Fitting a nanobody to a plant CHCH domain

An aspartate lends a negative charge to a site rich in nonpolar side chains on the target, a CHCH domain-containing protein from flowering plants. The site is mostly helical, with a loop alongside. All structures and binding effects described here are computed, and nothing has been measured.

Target sequence: MGNTVDAAGNPIPTSAVLMAASKHIATRCRDENVAFLKCKKDDPNPEKCLDKGHQVTRCVLSLLKDLHQRCTKEMDAYAGCMYYHTNEFELCRKEQKEFEKACPL

Starting nanobody: EVQLVESGGGLVQAGGSLRLSCAASGRTFGISENGWFRQAPGKERTFVARISVFWGFIYYADSVKGRFTISRDNAKNTVYLQMNSLKPEDTAIYYCAARDYRSRSEDYDYWGQGTQVTVSS

Structure prediction before any mutation:
């Protein structure tokens, strides 16, 4: 119990991780998110948009891996600050600025 | 601070298995990464495996891929190294290491005292 990966070994992002990378996700995965939202608007059947949802997931996981390889320490510092301060952005602005400098949007 | 205590080392025949444990105590709330390193007699300490606590990414040295598995029990603040298909070349002192999320150093912040693994042919 308490694993950072699922049973198949895939990373399980925490809320602090997703919050720390939220600007990068919004910027770098915009097209995938827009395509998914358009599909959901056009077809109320949730099964019809599973492919688009998988495209969003692949974009996010690929981006998180790229960020982790490029700016590991800054990314961990910001995610850790957010995790231990309960997503309180005001307490983590220094870490945020350092992360965004190391890995620009 | 953080104290790291390795266990599970010993003497094992080639082809055998061992599971190393590294229990963390003290101010463990800030740990962002765990690693395993090893040092053979007369050689420099080398990387074996590491795991990111927040992101879940796992990395291995090429020499151990497919044979060793790192895992972490977050509730127990314990990291494991399952070592299968052991070879005499794996003989070394194995060290557990941890990094604090606030650290700006390239080095790990905390180190255990090591546990001996000896693989006989």
């Amino acid at each position: 119990m308490g694993n950072t990966v699922d049973a198949a070994g895939n990373p399980i992002p925490t809320s602090a991780v997703l919050m720390a990378a939220s600007k990068h996700i919004a910027t770098r995965c915009r097209d995938e998110n827009v395509a998914f939202l358009k599909c959901k608007k056009d077809d109320p059947n949730p099964e019809k948009c599973l492919d688009k949802g998988h495209q969003v997931t692949r974009c996010v996981l690929s981006l998180l891996k790229d960020l982790h390889q490029r700016c590991t320490k800054e990314m961990d510092a910001y995610a850790g600050c957010m995790y231990y301060h309960t997503n309180e952005f005001e307490l983590c602005r220094k870490e945020q600025k350092e992360f965004e400098k190391a890995c620009p949007l | 601070e953080v104290q790291l205590v390795e266990s599970g080392g010993g003497l094992v025949q080639a082809g055998g298995s061992l599971r190393l444990s590294c229990a963390a105590s003290g101010r463990t709330f800030g740990i962002s990464e765990n690693g395993w390193f090893r040092q053979a007699p007369g050689k420099e300490r080398t990387f074996v495996a590491r795991i990111s606590v927040f992101w879940g990414f796992i990395y291995y040295a090429d020499s151990v891929k497919g044979r060793f598995t790192i895992s972490r029990d977050n509730a127990k603040n314990t990291v494991y190294l399952q070592m299968n298909s052991l070879k005499p070349e794996d003989t070394a002192i194995y060290y557990c290491a941890a990094r604090d999320y606030r650290s700006r150093s390239e080095d790990y912040d905390y180190w255990g005292q090591g546990t001996q693994v000896t693989v006989s042919s």

Residues are numbered sequentially along each chain, without an antibody numbering scheme. The nanobody approaches with its three binding loops: CDR1 near target Tyr84, CDR2 around target His68 and Asp76, and CDR3 toward target Lys73. Mutations are always in the nanobody, and the contact partners named are always the target's. Each trial modifies the reference, the best design so far, and is compared with it. Mutations carry forward only when a new reference is declared.

1. Problem: What do Ser52Thr and Phe57Leu do in CDR2? Ser52 grazes His68 and Asp76, while Phe57 rests against Pro11, Leu64, Lys65 and His68. Solution: Predicted affinity falls, and the variant has no reliable placement. Leucine may cover this patch less well than a flat ring, though threonine could also contribute.

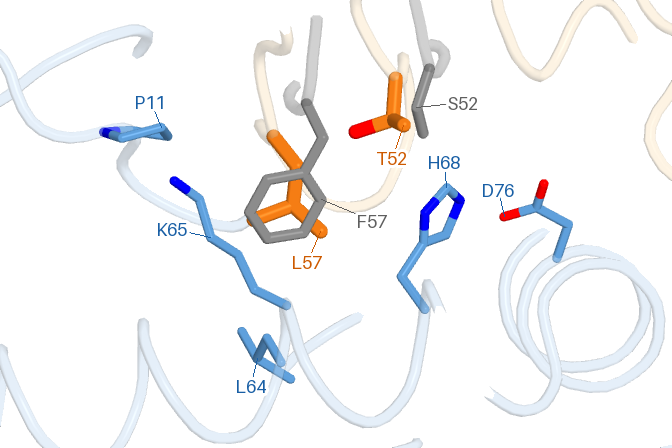
Phe57Leu and Ser52Thr near target Leu64, His68 and Asp76, with old side chains gray, new ones orange and target residues blue. These views use one predicted model apiece and draw its polar contacts as dashes; the text goes by what most predictions agree on, which may be fewer bonds.

2. Problem: How does CDR3 respond to Tyr101Met and Arg104His? Tyr101 covers Ala77, Gly80, Cys81 and Tyr84; Arg104 makes a backbone hydrogen bond with Lys73 and a salt bridge with Glu98. Solution: The predicted effect is negative, with the pose uncertain. Losing either the ring or the dependable positive charge could be responsible.

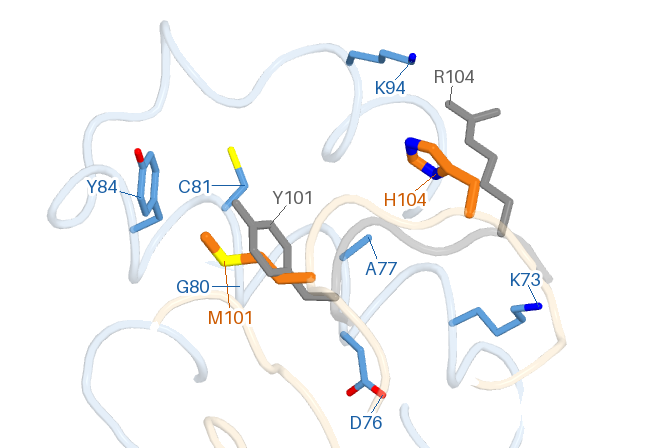
Tyr101Met and Arg104His near target Lys73, Ala77 and Tyr84.

3. Problem: What follows from Gly30Ile in CDR1, where glycine only brushes Tyr84? Solution: The variant scores about level with the reference. Ile30 meets Tyr83 and Tyr84, and nanobody Arg104 settles against Lys73, but nanobody Phe29 leaves Tyr84. The gains and the loss may cancel.

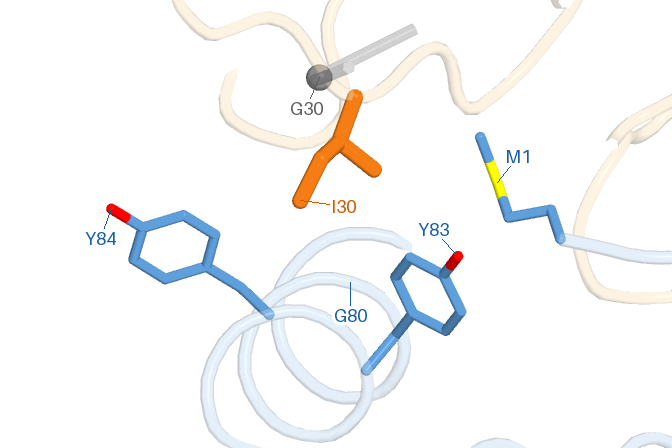
Gly30Ile beside target Tyr83 and Tyr84.

4. Problem: What happens with Phe54Asn and Gly56Asp? In CDR2, Phe54 lies over Ala79, Gly80 and Tyr83, and Gly56 skims Thr4, Val5 and Pro11. Solution: The pair is predicted to destabilize the complex greatly, leaving no credible pose. Both mutations bring polar groups to largely nonpolar surfaces, which may repay little of the cost of shedding water.

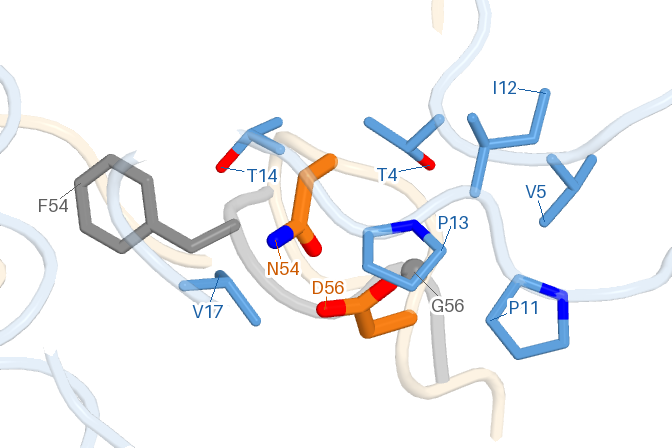
Phe54Asn and Gly56Asp overlaid on the reference pose, near target Thr4, Pro11 and Thr14.

5. Problem: What comes of Trp55Tyr and Phe57Trp? In CDR2, Trp55 contacts Val17, Leu64, His68, Met75 and Ala79 and hydrogen-bonds to Asp76; Phe57 touches Pro11, Leu64, Lys65 and His68. Solution: Predicted affinity rises, making this the new reference. Tyr55 keeps Val17, His68, Met75 and the Asp76 bond, while Trp57 covers the same partners as phenylalanine. The pose shifts: nanobody Phe54 gains backbone hydrogen bonds to Thr14, and nanobody Glu33 escapes the like charge of Asp76, although nanobody Tyr59 loses its bond to His68. The rings may fit better together, but neither can be credited alone.

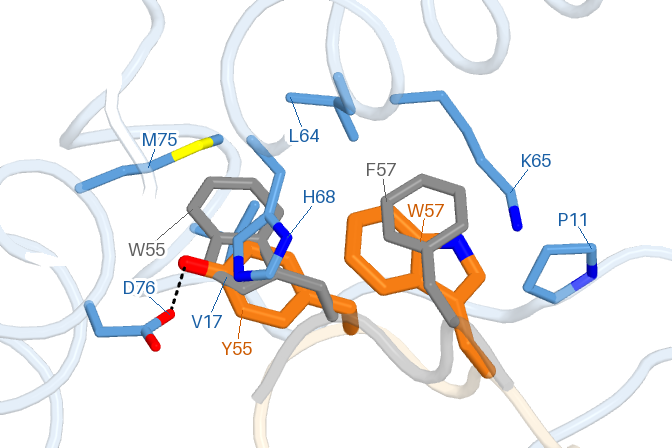
Trp55Tyr and Phe57Trp among target Val17, Leu64, His68 and Asp76.

6. Problem: How does Tyr55Met fare, given that tyrosine touches Val17, His68 and Met75 and hydrogen-bonds to Asp76? Solution: The variant scores far below the reference and cannot be placed reliably. Methionine is hydrophobic, but it lacks both the rigid ring and the donor that this pocket seems to favor.

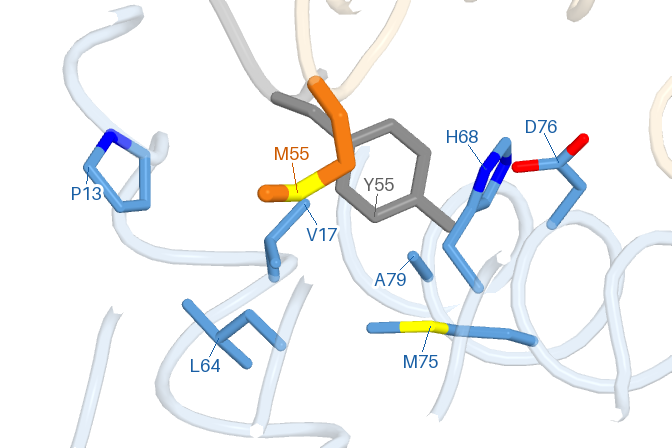
Tyr55Met near target Val17, Met75 and Asp76.

7. Problem: What is the effect of Phe54Ala with Gly56Tyr? Phe54 covers Ala79, Gly80 and Tyr83 and bonds through its backbone to Thr14; Gly56 lightly touches Thr4, Pro11 and Ile12. Solution: The nanobody is much less likely to bind, by the model, and its position is unresolved. Alanine may leave a gap, or tyrosine may crowd the target's loop; this trial cannot separate the two.

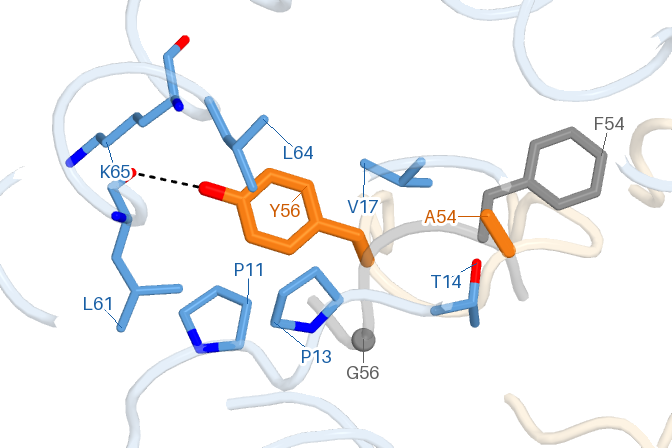
Phe54Ala and Gly56Tyr near target Pro11, Thr14 and Val17.

8. Problem: Where do Tyr55Gln and Tyr101Asp lead? Tyr55 sits against Val17, His68 and Met75, bonded to Asp76, and Tyr101 now touches Ala77 and Gly80. Solution: The predicted effect is strongly negative, and no dependable pose emerges. Glutamine can donate a hydrogen bond but offers little nonpolar surface, while aspartate probably suits the small nonpolar patch poorly.

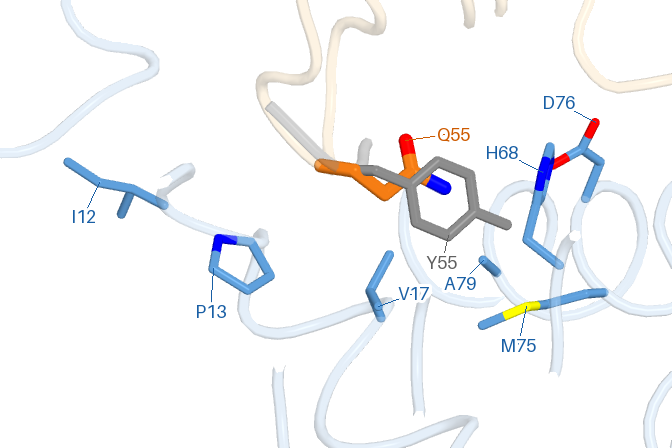
Tyr55Gln overlaid on the reference pose, near target Val17, His68 and Asp76.

9. Problem: What does Trp57Asp do where tryptophan spans Pro11, Leu64, Lys65 and His68? Solution: Predicted affinity falls sharply, with no trustworthy arrangement of the chains. Any attraction to Lys65 apparently cannot replace the ring's broad contact.

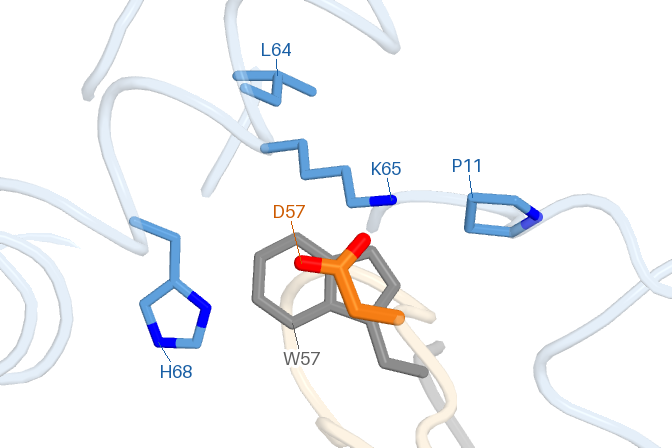
Trp57Asp beside target Pro11, Leu64, Lys65 and His68.

10. Problem: How do Phe29Leu and Ser52Ala compare with the reference? Phe29 in CDR1 leans on Tyr84, and Ser52 has no lasting partner. Solution: Predicted affinity is essentially unchanged. Leu29 still meets Tyr84, Ala52 stays free, and nanobody Arg104 gains a backbone hydrogen bond with Lys73. A nonaromatic hydrophobic group seems sufficient at position 29.

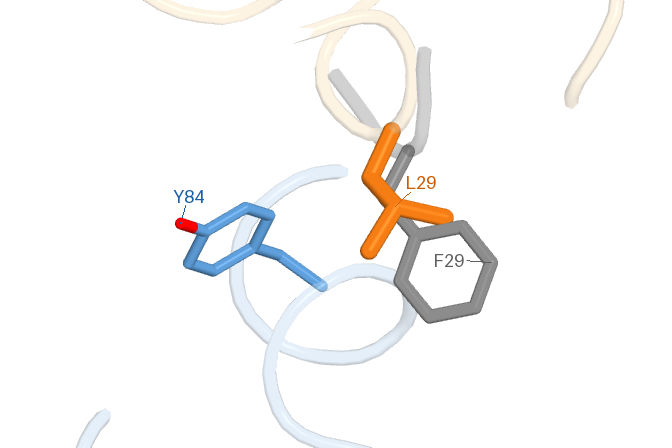
Phe29Leu beside target Tyr84.

11. Problem: What does Gly56Tyr do alone, where glycine skims Thr4, Pro11 and Ile12? Solution: It is predicted to stabilize the complex and gives the new reference. Tyr56 lies along Pro11, Pro13 and Thr14, plausibly because prolines make good surfaces for aromatic rings. As the pose shifts, nanobody Trp57 releases Pro11, nanobody Phe54 reaches Thr14 and Val17, and nanobody Ile31 forms a backbone hydrogen bond with Tyr84. This points to Phe54Ala as the cause of the loss in trial 7.

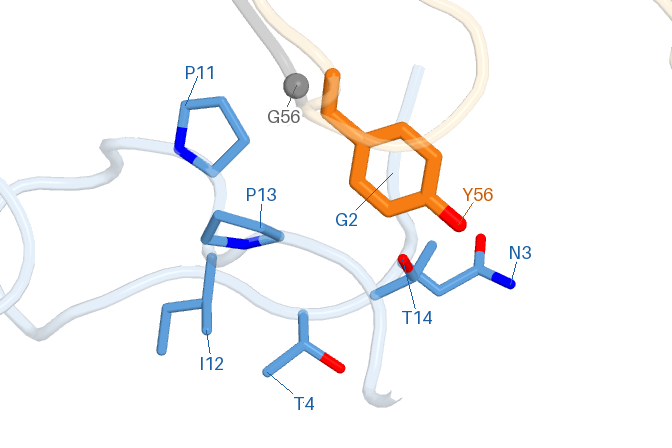
Gly56Tyr near target Pro11, Pro13 and Thr14.

12. Problem: What results from Phe54Ile and Trp57Arg? Phe54 contacts Thr14, Val17, Ala79, Gly80 and Tyr83; Trp57 contacts Leu64, Lys65 and His68. Solution: The pair scores far below the reference, without a convincing pose. Branched isoleucine may not fill the ring's space, and arginine may be repelled by Lys65.

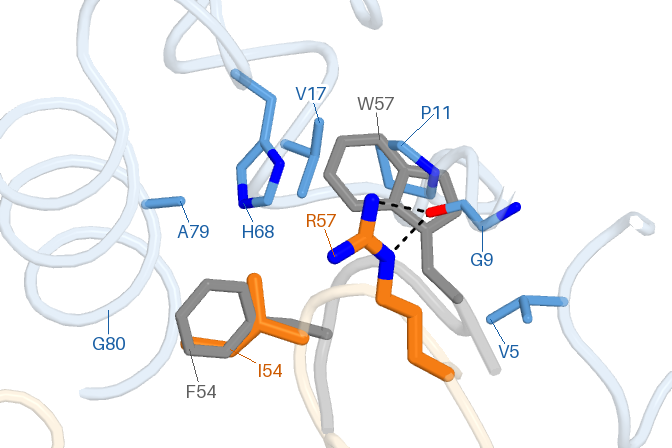
Phe54Ile and Trp57Arg near target Val17, His68 and Ala79.

13. Problem: How does Gly30Ile behave in the current reference, where glycine still only grazes Tyr84? Solution: The predicted effect is negative. Ile30 again reaches Tyr83 and Tyr84 at the expense of nanobody Phe29. This time nanobody Ile31 also loses its bond to Tyr84, and nanobody Val53 leaves Tyr83. The mutation that was neutral in trial 3 apparently has more to disturb here.

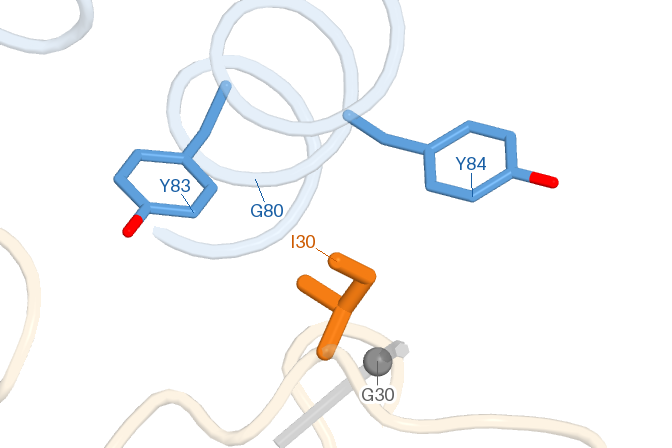
Gly30Ile near target Gly80, Tyr83 and Tyr84.

14. Problem: What changes with Tyr55Phe and Trp57Phe? Tyr55 touches Val17, His68 and Met75 and hydrogen-bonds to Asp76 and its backbone; Trp57 covers Leu64, Lys65 and His68. Solution: Predicted affinity falls steeply. Both rings keep their neighbors, and Phe55 adds Ala79, but the Asp76 bonds vanish. In the shifted pose, nanobody Glu33 again approaches Asp76 and nanobody Phe54 loses a backbone bond to Thr14. The missing hydroxyl is a likely cause, though the smaller ring at 57 may share responsibility.

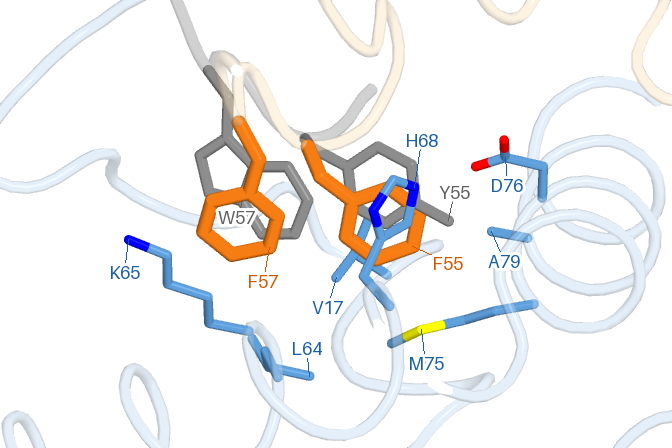
Tyr55Phe and Trp57Phe among target Leu64, His68, Met75 and Asp76.

15. Problem: What do Phe54Asn and Glu106Tyr bring? Phe54 spans Thr14, Val17, Ala79, Gly80 and Tyr83, while Glu106 in CDR3 has no persistent contact. Solution: Binding is far less likely, by the model, and the pose is undetermined. Suspicion falls on losing the well-connected ring, although Glu106Tyr is not tested separately.

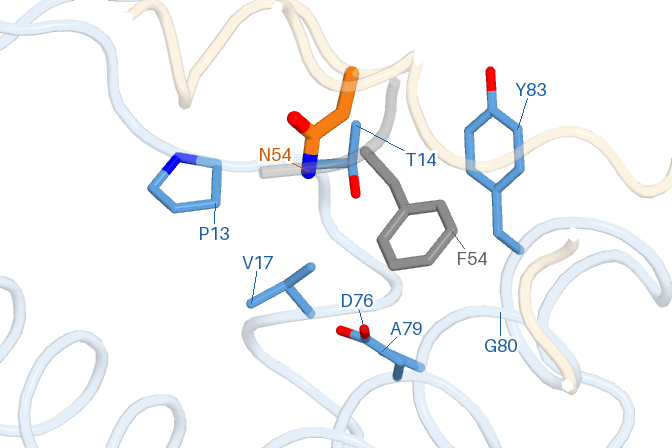
Phe54Asn overlaid on the reference pose, near target Thr14, Ala79 and Tyr83.

16. Problem: What happens when Trp57Ser replaces the ring against Leu64, Lys65 and His68? Solution: The mutation is predicted to destabilize the complex severely, and no firm placement is found. Serine is uncharged, so lost ring surface may explain both this result and trial 9.

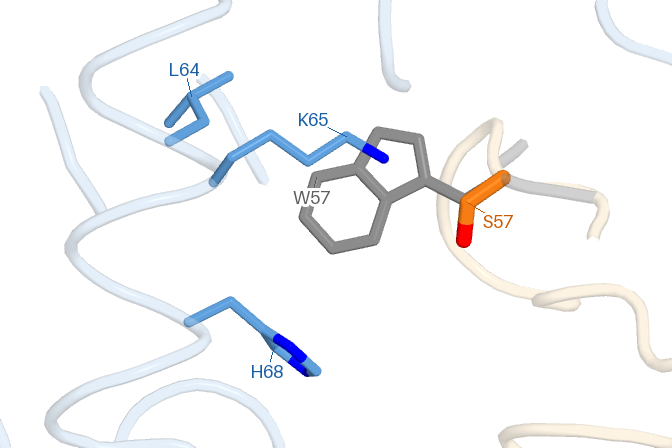
Trp57Ser overlaid on the reference pose, beside target Leu64, Lys65 and His68.

17. Problem: How do Ser52Lys and Ser105Gln fare? Ser52 has no stable contact, and Ser105 in CDR3 makes a backbone hydrogen bond with Lys73. Solution: The predicted effect is positive, and the pair becomes the reference. Lys52 hydrogen-bonds to His68 and forms a salt bridge with Asp76, while Gln105 keeps the Lys73 bond. Nanobody Phe54 trades side-chain contact with Thr14 and Val17 for Tyr84. The new charge pair is the likeliest explanation, though lysine is not tested alone.

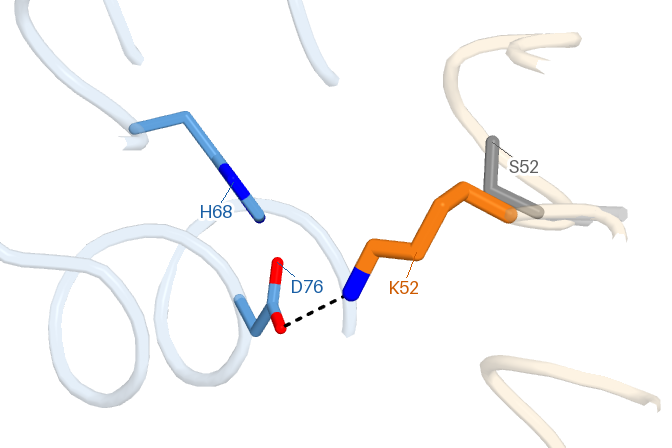
Ser52Lys beside target His68 and Asp76.

18. Problem: What follows from Lys52Gly and Trp57Glu? Lys52 engages His68 and Asp76, and Trp57 lies against Leu64, Lys65 and His68. Solution: The variant scores far below the reference, and its pose is unreliable. A salt bridge and a broad ring are removed together, and either loss could matter.

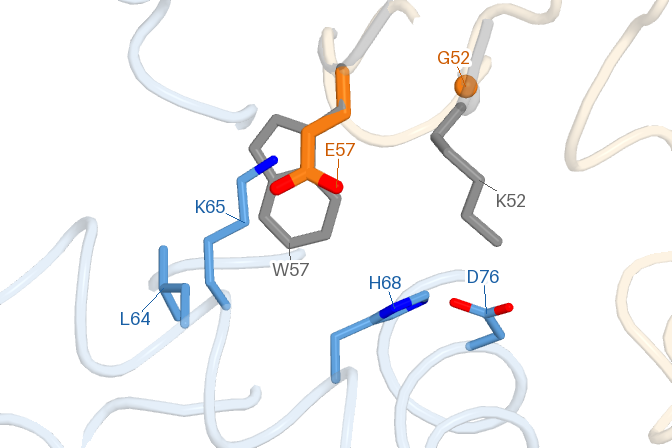
Trp57Glu and Lys52Gly overlaid on the reference pose, near target Lys65, His68 and Asp76.

19. Problem: What is the effect of Tyr55Thr with Tyr101Ile? Tyr55 contacts Val17, His68 and Met75 and bonds to Asp76; Tyr101 covers Ala77, Gly80, Cys81 and Tyr84. Solution: Predicted affinity falls greatly, leaving the placement in doubt. Threonine is probably too short to put its hydroxyl where tyrosine does, and isoleucine may cover the helix less well.

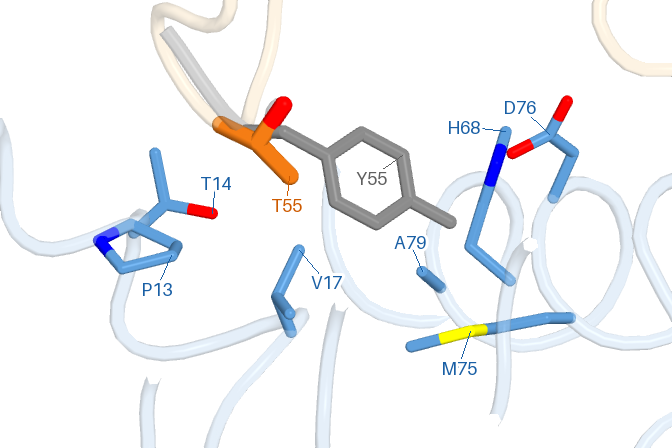
Tyr55Thr overlaid on the reference pose, near target Val17, Met75 and Asp76.

The best design is the reference from trial 17, carrying Ser52Lys, Trp55Tyr, Gly56Tyr, Phe57Trp and Ser105Gln. It scores far above the start, and its predicted interface is confident.

Final nanobody: EVQLVESGGGLVQAGGSLRLSCAASGRTFGISENGWFRQAPGKERTFVARIKVFYYWIYYADSVKGRFTISRDNAKNTVYLQMNSLKPEDTAIYYCAARDYRSRQEDYDYWGQGTQVTVSS

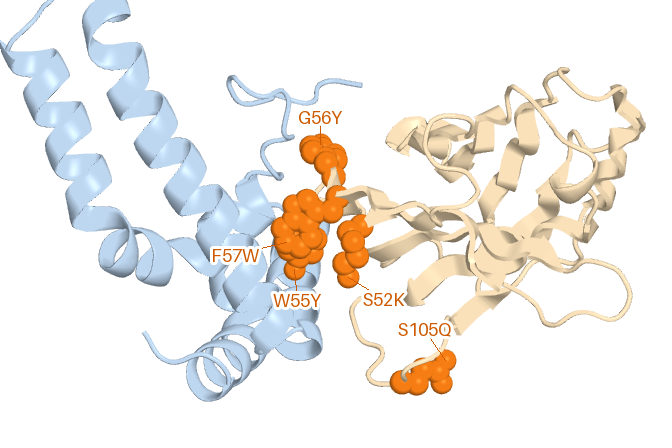
The final complex, with the target pale blue, the nanobody pale orange and side chains that differ from the start as orange spheres.

For this target, the predictions favor a run of aromatic residues in CDR2. Nanobody Phe54 covers target Ala79, Gly80, Tyr83 and Tyr84, with its backbone bonded to Thr14. Position 55 needs a ring that also donates a hydrogen bond to target Asp76, and nanobody Lys52 supplies a complementary charge. Nanobody Tyr56 suits the target's loop prolines, and Trp57 suits target Leu64, Lys65 and His68.

In CDR3, the favored design keeps Tyr101 against the target helix and Arg104 paired with target Glu98, although neither is tested alone. Nanobody position 29 appears to accept phenylalanine or leucine, while 30 does better as glycine than isoleucine in the improved pose. The predictions argue against nonaromatic replacements at 54, 55 and 57, and against giving up the hydrogen bond to target Asp76.